The surface this minibinder covers is the open face of a β-sheet in RaiA, a ribosome-associated translation inhibitor from Bacteroidota. Exposed hydrophobic side chains lie among charged ones, with loops at the edges.

Here is the target: MNVNVHSIHFDADVKLVSFIKEKLAKLDQFHDSILSGEVFLRLEHDGENRENKVVEIRLAVPGNDLFAKRQGKSFEEAAITTVEALRSQVARAKESPRKVS

And here is the 92-residue starting binder: MKVYVSDEEVKELLKEEKVKKLVNEALEELKEKAKEKGITLDAALISGFNGKEIYVYAFKPKKPGYPYLFQATIKKEGNDWILSEVEVHPSQ

Co-folded model of the target and the binder:
């Protein structure tokens, strides 16, 4: 799976980028239908909100695209929760792909 | 180009014609910047923040990673919306 990591108006640490790519690579091991991922990292400035790290991820899967967006106190925390949300979406898609057929 | 919207707040904002117009302008500017680098953009993700900012991320979803961030920002100033940034820069 190809993964692009985009940091918006800041330079993401190499360790953070690698952490995110590793989390998505593990998801790919369980779900061999994932074609690519786009990761968007940004800081949101809303006064004194310290939970201002946002991770948005789009996964390309055959016939569908999956999206999750989570916010946290760190990019690592937000990335973990975003990937878990995507893992749940991929698992549900596989469990009931052919309800009618 | 396929356009995705990541949250309900942004879906509500996109009902306004002036917001839709600015998003389309942002997409056209991003397409022009991508063309300068030999890239055809196939998809866009529209995201939002606090009802005052709209982010437009444009990308090519199905093939090798692109080392560029294609991003535009639309900001609310009073009762008006403004296309404040259209950027292309290296990414990881």
């Amino acid at each position: 799976m190809n993964v692009n990591v985009h940091s918006i108006h800041f330079d993401a640490d190499v360790k953070l980028v690698s952490f995110i790519k590793e989390k998505l690579a593990k998801l790919d091991q369980f779900h061999d239908s994932i074609l690519s991922g786009e990761v968007f990292l940004r800081l949101e400035h809303d006064g004194e909100n310290r939970e201002n790290k946002v991770v948005e991820i789009r996964l390309a899967v055959p016939g569908n695209d999956l999206f999750a967006k989570r916010q946290g106190k760190s990019f690592e925390e937000a990335a973990i929760t975003t990937v878990e949300a995507l893992r749940s979406q991929v698992a549900r898609a596989k469990e009931s792909p052919r309800k009618v057929s | 180009m396929k356009v995705y919207v990541s949250d309900e707040e942004v879906k509500e904002l996109l009902k306004e014609e002036k917001v839709k117009k600015l998003v389309n302008e942002a997409l056209e500017e991003l397409k022009e910047k991508a063309k300068e680098k030999g890239i055809t953009l196939d998809a866009a993700l529209i995201s939002g923040f606090n009802g005052k900012e709209i982010y437009v991320y444009a990308f090519k979803p199905k093939k090798p990673g692109y080392p560029y961030l294609f991003q535009a920002t639309i900001k609310k100033e009073g009762n008006d919306w403004i296309l404040s940034e259209v950027e292309v820069h290296p990414s990881q």

Every structure and binding outcome we discuss is a computed prediction, with no experimental measurement behind it. We compare each variant with the parent sequence, the best design up to that point, and substitutions are always in the binder.

## Variant 1

We begin with Tyr57Leu and Leu69Arg, and computed binding goes down. On strand 3, Leu57 still touches target Ile8 and Phe40 but loses tyrosine's hydrogen bond to Arg42. On strand 4, Arg69 trades contact with target His6, Ile8 and Phe40 for polar links, including a salt bridge to Asp11. These probably compensate poorly for the lost hydrophobic cover.

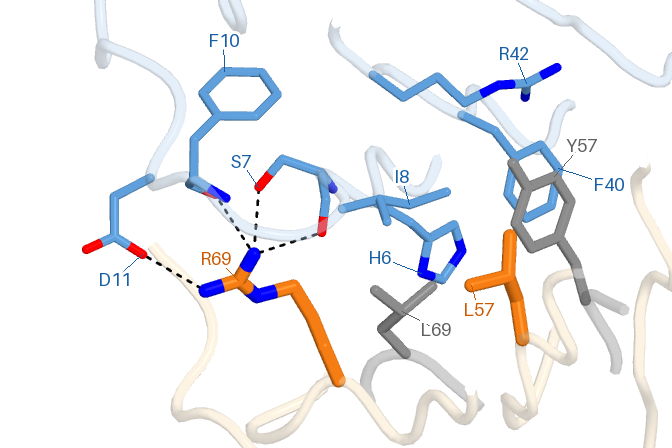
Leu69Arg and Tyr57Leu near target Ile8, Asp11, Phe40 and Arg42, with old side chains gray, new ones orange and target residues blue. Dashes in these pictures mark polar contacts in a single prediction; the text counts only contacts that most of the models share.

## Variant 2

Tyr55Phe, Leu69Pro and Glu85Ser are disfavored by the calculation. The original residues meet target Arg42, the Phe40 patch and His9, respectively. The variant cannot be placed reliably, so its contacts are unknown, though proline may disrupt strand 4.

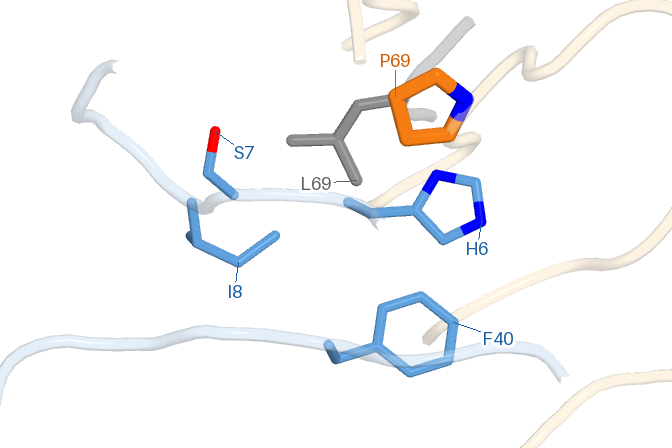
Leu69Pro with target His6, Ile8 and Phe40.

## Variant 3

With Pro61Trp and Tyr68Thr, computed binding drops. In the parent sequence, loop residue Pro61 rests against target Arg58, while Tyr68 only grazes target His6. No dependable arrangement emerges to explain the loss.

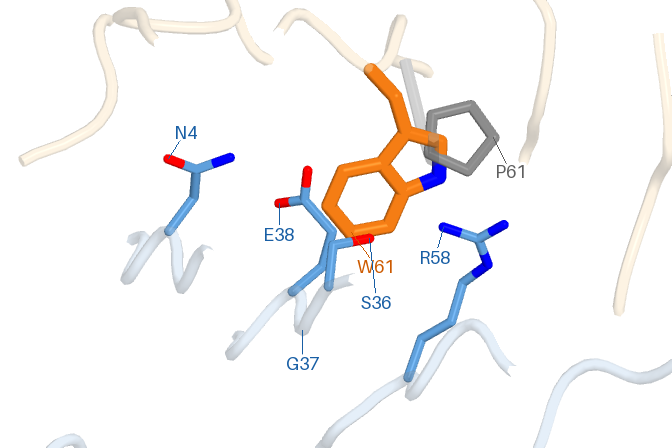
Pro61Trp with target Ser36, Glu38 and Arg58.

## Variant 4

Next come Leu45Tyr and Phe49Tyr, both on strand 2, and computed binding goes up. Tyr45 stays against target Glu56 and Phe67 but leaves Phe40. Tyr49 keeps the ring contact with target Glu44 and Asp46 and adds hydrogen bonds to Asp46 and Asn49. Its hydroxyl plausibly suits this polar edge, though either substitution could be responsible. We carry both forward.

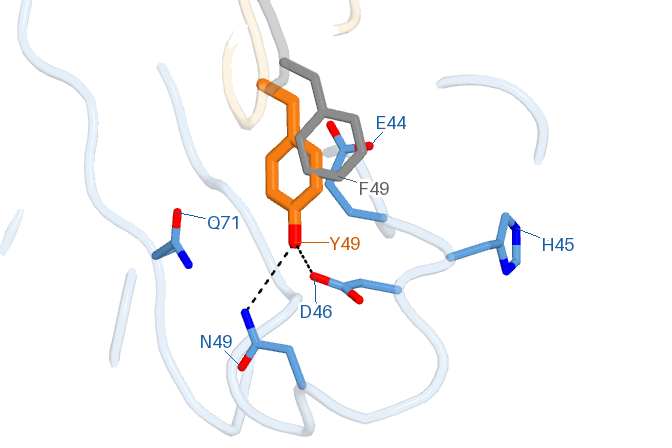
Phe49Tyr beside target Glu44, Asp46 and Asn49.

## Variant 5

The calculation disfavors Tyr45Ile with Ser47Met. Ile45 reaches target Phe40 and Arg58, while Met47 replaces serine's hydrogen bonds to target Glu56 and Lys69 with simple contact. That charged pair may prefer a small polar neighbor.

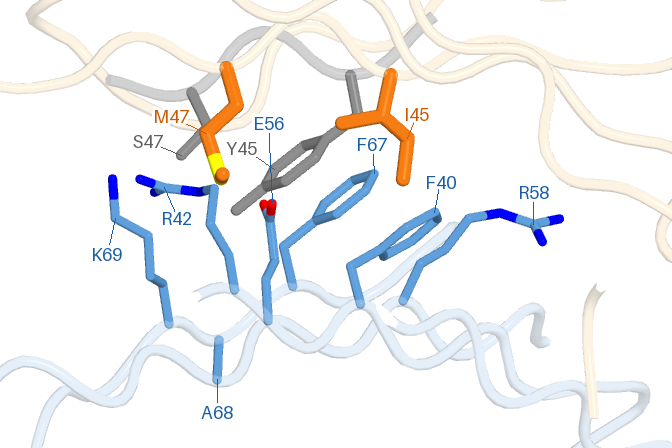
Tyr45Ile and Ser47Met among target Phe40, Glu56, Phe67 and Lys69.

## Variant 6

With two loop substitutions, Asp7Glu and Tyr66Arg, computed binding rises sharply. Glu7 keeps the salt bridge to target Lys69, and position 66 has no stable partner before or after, so local contacts do not explain the gain. Elsewhere, binder Lys2 bonds to target Asn64, binder Tyr4 to the backbone of target Asp65, and binder Lys62 meets target Leu35. This becomes the parent sequence.

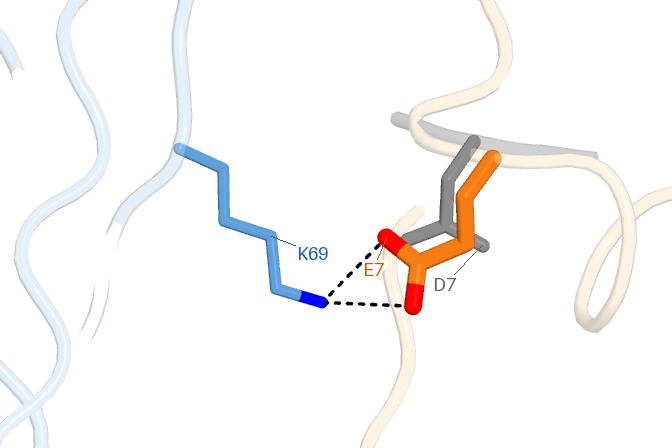
Asp7Glu beside target Lys69.

## Variant 7

Tyr49His, Phe59Lys and Leu69Arg send computed binding far down. The new complex is too uncertain to read. In the parent sequence, Tyr49 bonds to target Asp46, and both Phe59 and Leu69 cover target Phe40, where two positive charges would probably fit poorly.

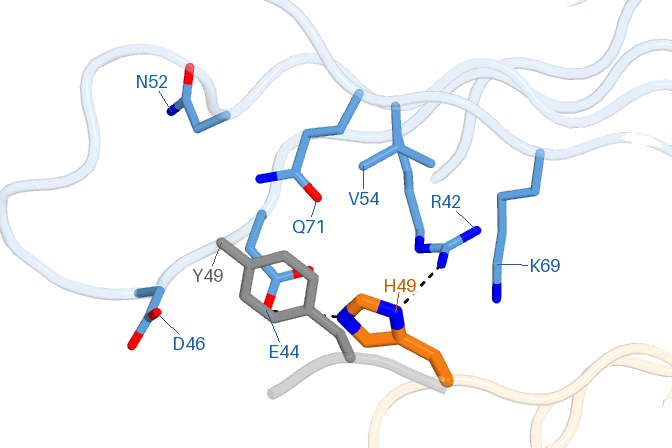
Tyr49His with target Glu44, Asp46 and Val54.

## Variant 8

Asp42Asn and Asn50Lys leave computed binding essentially unchanged. Binder position 42 makes no lasting contact either way. In the loop, Lys50 turns a hydrogen bond with target Asp46 into a salt bridge, without a net benefit here. Neither substitution is kept.

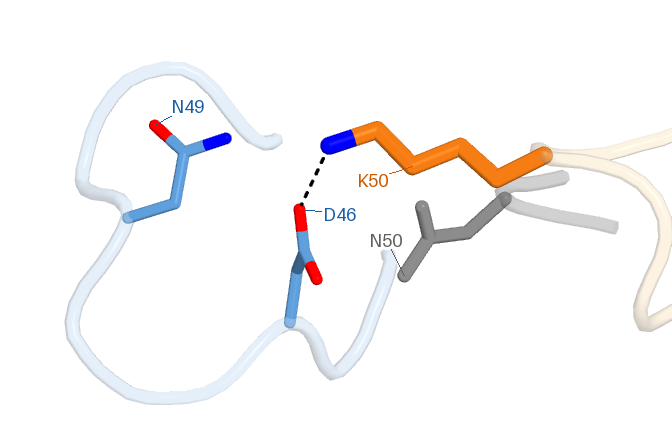
Asn50Lys near target Asp46 and Asn49.

## Variant 9

Tyr49Phe with Glu85Arg is strongly disfavored. Phe49 remains against target Glu44 and Asp46 but loses the Asp46 hydrogen bond and the Val54 contact. On strand 5, Arg85 still bonds to target His9. That points toward the missing hydroxyl, although the charge reversal may also matter.

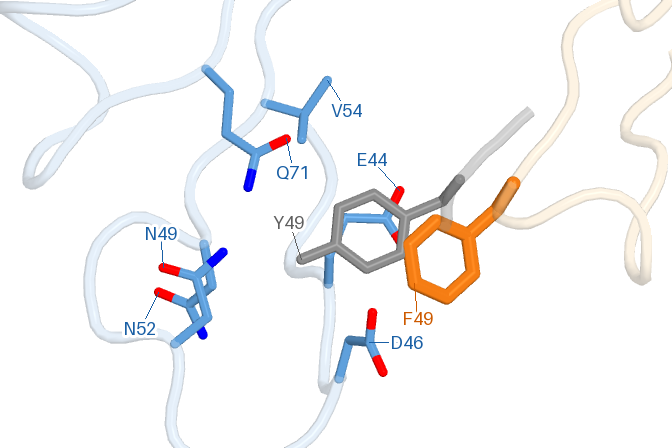
Tyr49Phe near target Glu44, Asp46 and Val54.

## Variant 10

Now take Tyr45Ile, Glu53Lys and Gln71Tyr: computed binding goes down. Lys53 turns a likely repulsion from target Glu44 into a salt bridge, and Tyr71 reaches target Ile8 and His9. But Ile45 loses tyrosine's hydrogen bond to target Glu56, and the binder shifts, perhaps outweighing those gains.

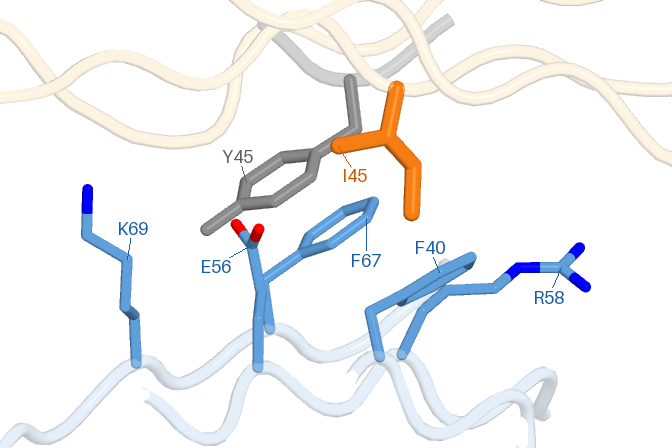
Tyr45Ile among target Phe40, Glu56, Arg58 and Phe67.

## Variant 11

Computed binding falls steeply with Tyr49Asp, Gly51Asn and Lys62Asn. Asp49 pairs with target Arg42 and Lys69 but brings negative charge beside Glu44, and Asn51 finds no regular partner. Asn62 gives up lysine's salt bridge to target Asp65 and its bonds to the Val61 and Gly63 backbone. The binder moves, possibly because two anchors change together.

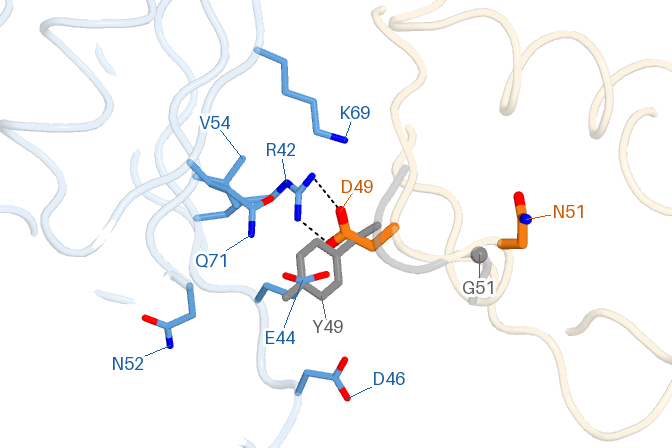
Tyr49Asp and Gly51Asn with target Arg42, Glu44, Asp46 and Lys69.

## Variant 12

Tyr49Arg and Lys62Ile are heavily disfavored by the calculation. Arg49 forms salt bridges with target Glu44 and Asp46 but loses Val54, and Ile62 merely brushes target Ser36. Matching charges apparently cannot make up for losing both the ring and lysine's hold on the target loop.

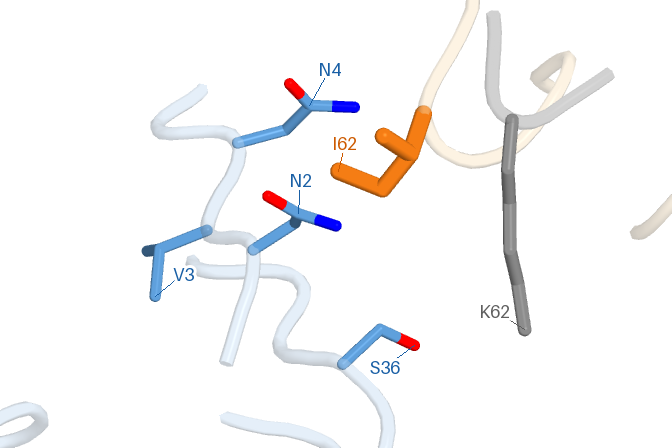
Lys62Ile near target Asn2, Asn4 and Ser36, with the old binder overlaid on the new pose.

## Variant 13

Tyr49Asn paired with Lys62Asn lowers computed binding. Asn49 offers a hydrogen bond to target Glu44 in place of the ring's broad contact. Asn62, short and neutral, loses the target loop around Asp65, and the binder repositions.

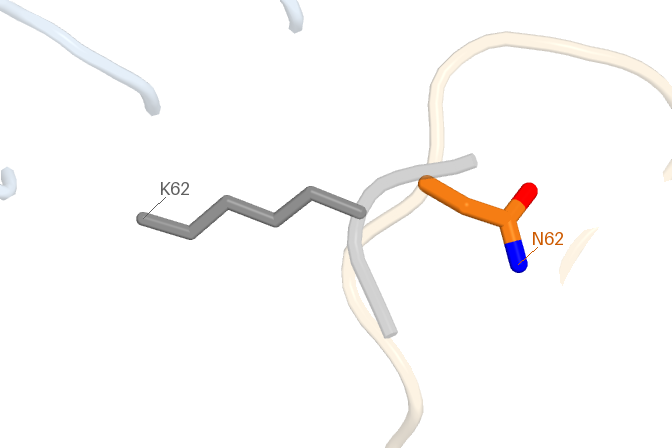
Lys62Asn, with the old binder overlaid on the new pose.

## Variant 14

With Lys2Glu and Tyr55Gln, computed binding goes down a long way. On strand 1, Glu2 loses the hydrogen bond to target Asn64. On strand 3, Gln55 keeps target Arg42 but releases Glu44. Loosening both edges may explain why the binder shifts.

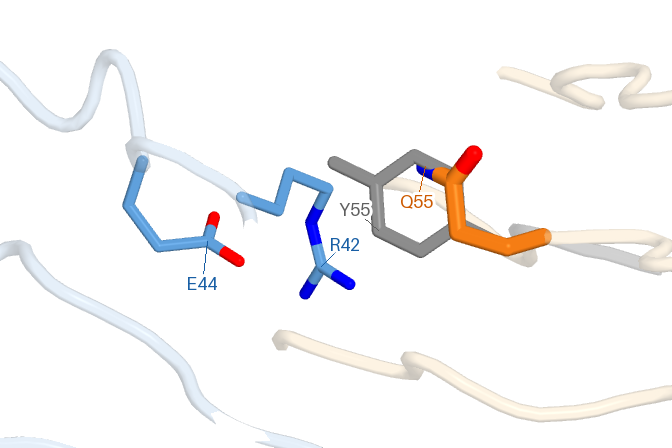
Tyr55Gln beside target Arg42 and Glu44.

## Variant 15

Tyr4Arg, Lys62Arg and Pro67Gly are disfavored together. Arg4 gains a salt bridge to target Asp65 but sits near the like charge of Arg58, and Gly67 lets go of target Asn4. In the shifted complex, Arg62 retains none of lysine's contacts, suggesting that positive charge alone is insufficient.

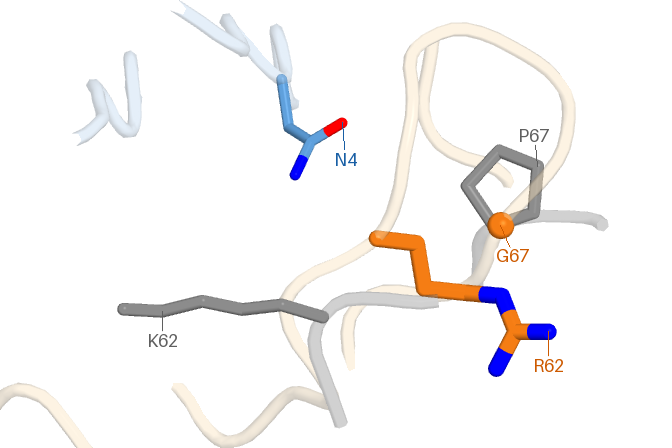
Lys62Arg and Pro67Gly with target Asn4, the old binder overlaid on the new pose.

## Variant 16

Combine Asn50Lys, Pro67Gly and Gln71Leu, and computed binding climbs substantially. Lys50 forms a salt bridge with target Asp46, and Gly67 eases away from target Asn4. Where glutamine hardly reaches the target, Leu71 settles against its Ile8. Since Lys50 brings no net gain in variant 8, the added hydrophobic contact is a plausible contributor, but nothing isolates it. All three enter the parent sequence.

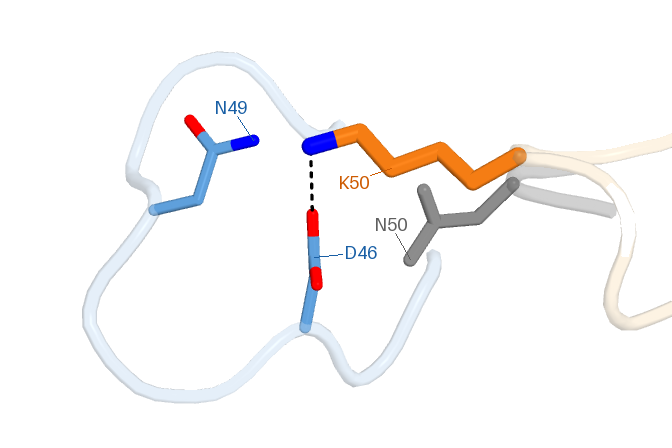
Asn50Lys beside target Asp46 and Asn49.

## Variant 17

The calculation strongly disfavors Tyr49Ser, Lys50Arg and Leu69Phe. Ser49 bonds to target Glu44 but abandons Asp46 and Val54, and Arg50 moves its salt bridge from target Asp46 to Glu44. Phe69 adds contact with target Ile8, seemingly too little to offset the missing tyrosine.

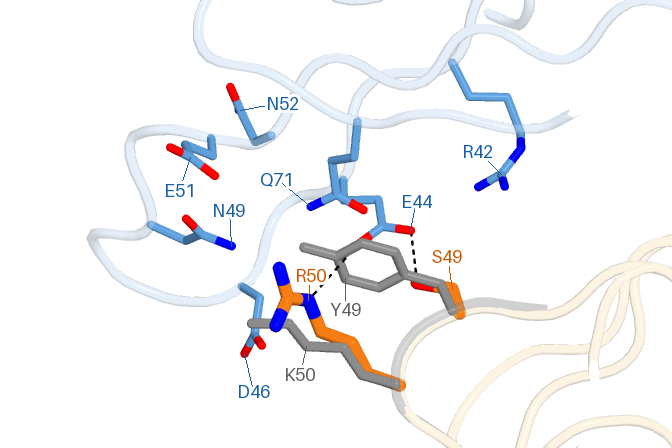
Tyr49Ser and Lys50Arg near target Glu44, Asp46 and Asn49.

## Variant 18

Tyr4Ser, Ser6Lys and Tyr49Phe bring a large drop in computed binding. Ser4 and Lys6 both touch target Phe67, but position 4 loses target Asp65 and position 49 loses target Asp46 and Val54. Removing the hydrogen bonds of both tyrosines is a likely cost.

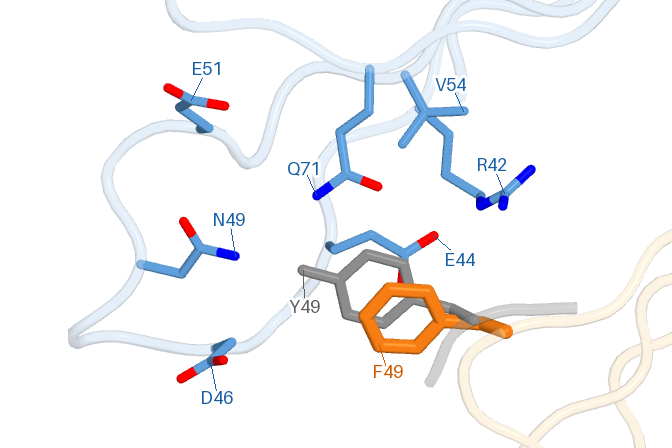
Tyr49Phe with target Glu44, Asp46 and Val54.

## Variant 19

With Tyr49Gly and Lys62Asn, computed binding goes down sharply. Glycine has no side chain to lay across target Glu44, Asp46 and Val54, and Asn62 again loses the target loop. The binder shifts, consistent with losing two anchors.

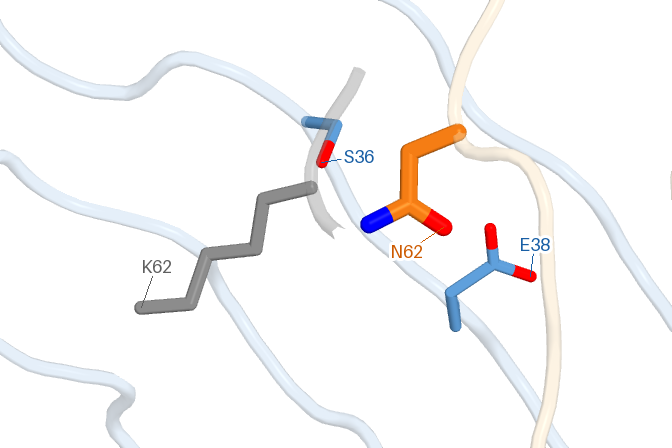
Lys62Asn near target Ser36 and Glu38, with the old binder overlaid on the new pose.

## What this target wants

The best design is variant 16, with predicted binding far above the start. It carries Asp7Glu, Leu45Tyr, Phe49Tyr, Asn50Lys, Tyr66Arg, Pro67Gly and Gln71Leu.

Its sequence is: MKVYVSEEEVKELLKEEKVKKLVNEALEELKEKAKEKGITLDAAYISGYKGKEIYVYAFKPKKPGRGYLFLATIKKEGNDWILSEVEVHPSQ

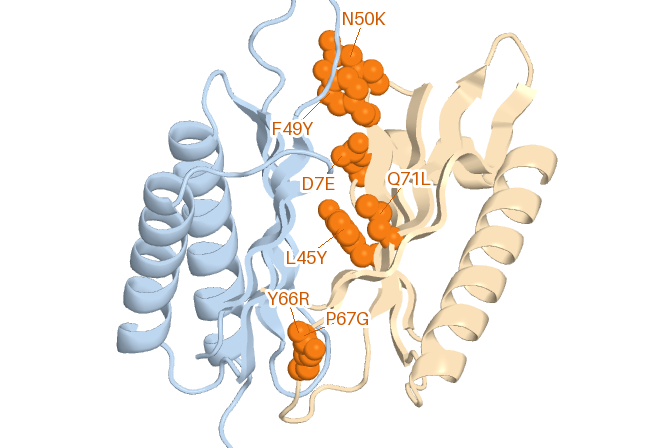
The final complex, with the target pale blue, the binder pale orange and side chains that differ from the start as orange spheres.

The predictions favor aromatic and hydrophobic cover across the sheet: binder Tyr45, Tyr57, Phe59, Leu69 and Leu71 over target Ile8, Phe40 and Phe67. Alongside, the binder's small, polar Ser47 bonds to target Glu56 and Lys69.

At the acidic edge, they favor rings that also donate hydrogen bonds, with binder Tyr49 and Tyr55, supported by Lys50, engaging target Glu44 and Asp46. At the other edge, binder Lys2, Tyr4 and Lys62 hold the target loop from Val61 to Asp65. Every variant that replaces Tyr49 or Lys62 is disfavored, although always alongside other substitutions.

So the predictions favor keeping those two anchors, avoiding charge or proline in the hydrophobic center, and being wary of any new salt bridge that costs a well-placed ring.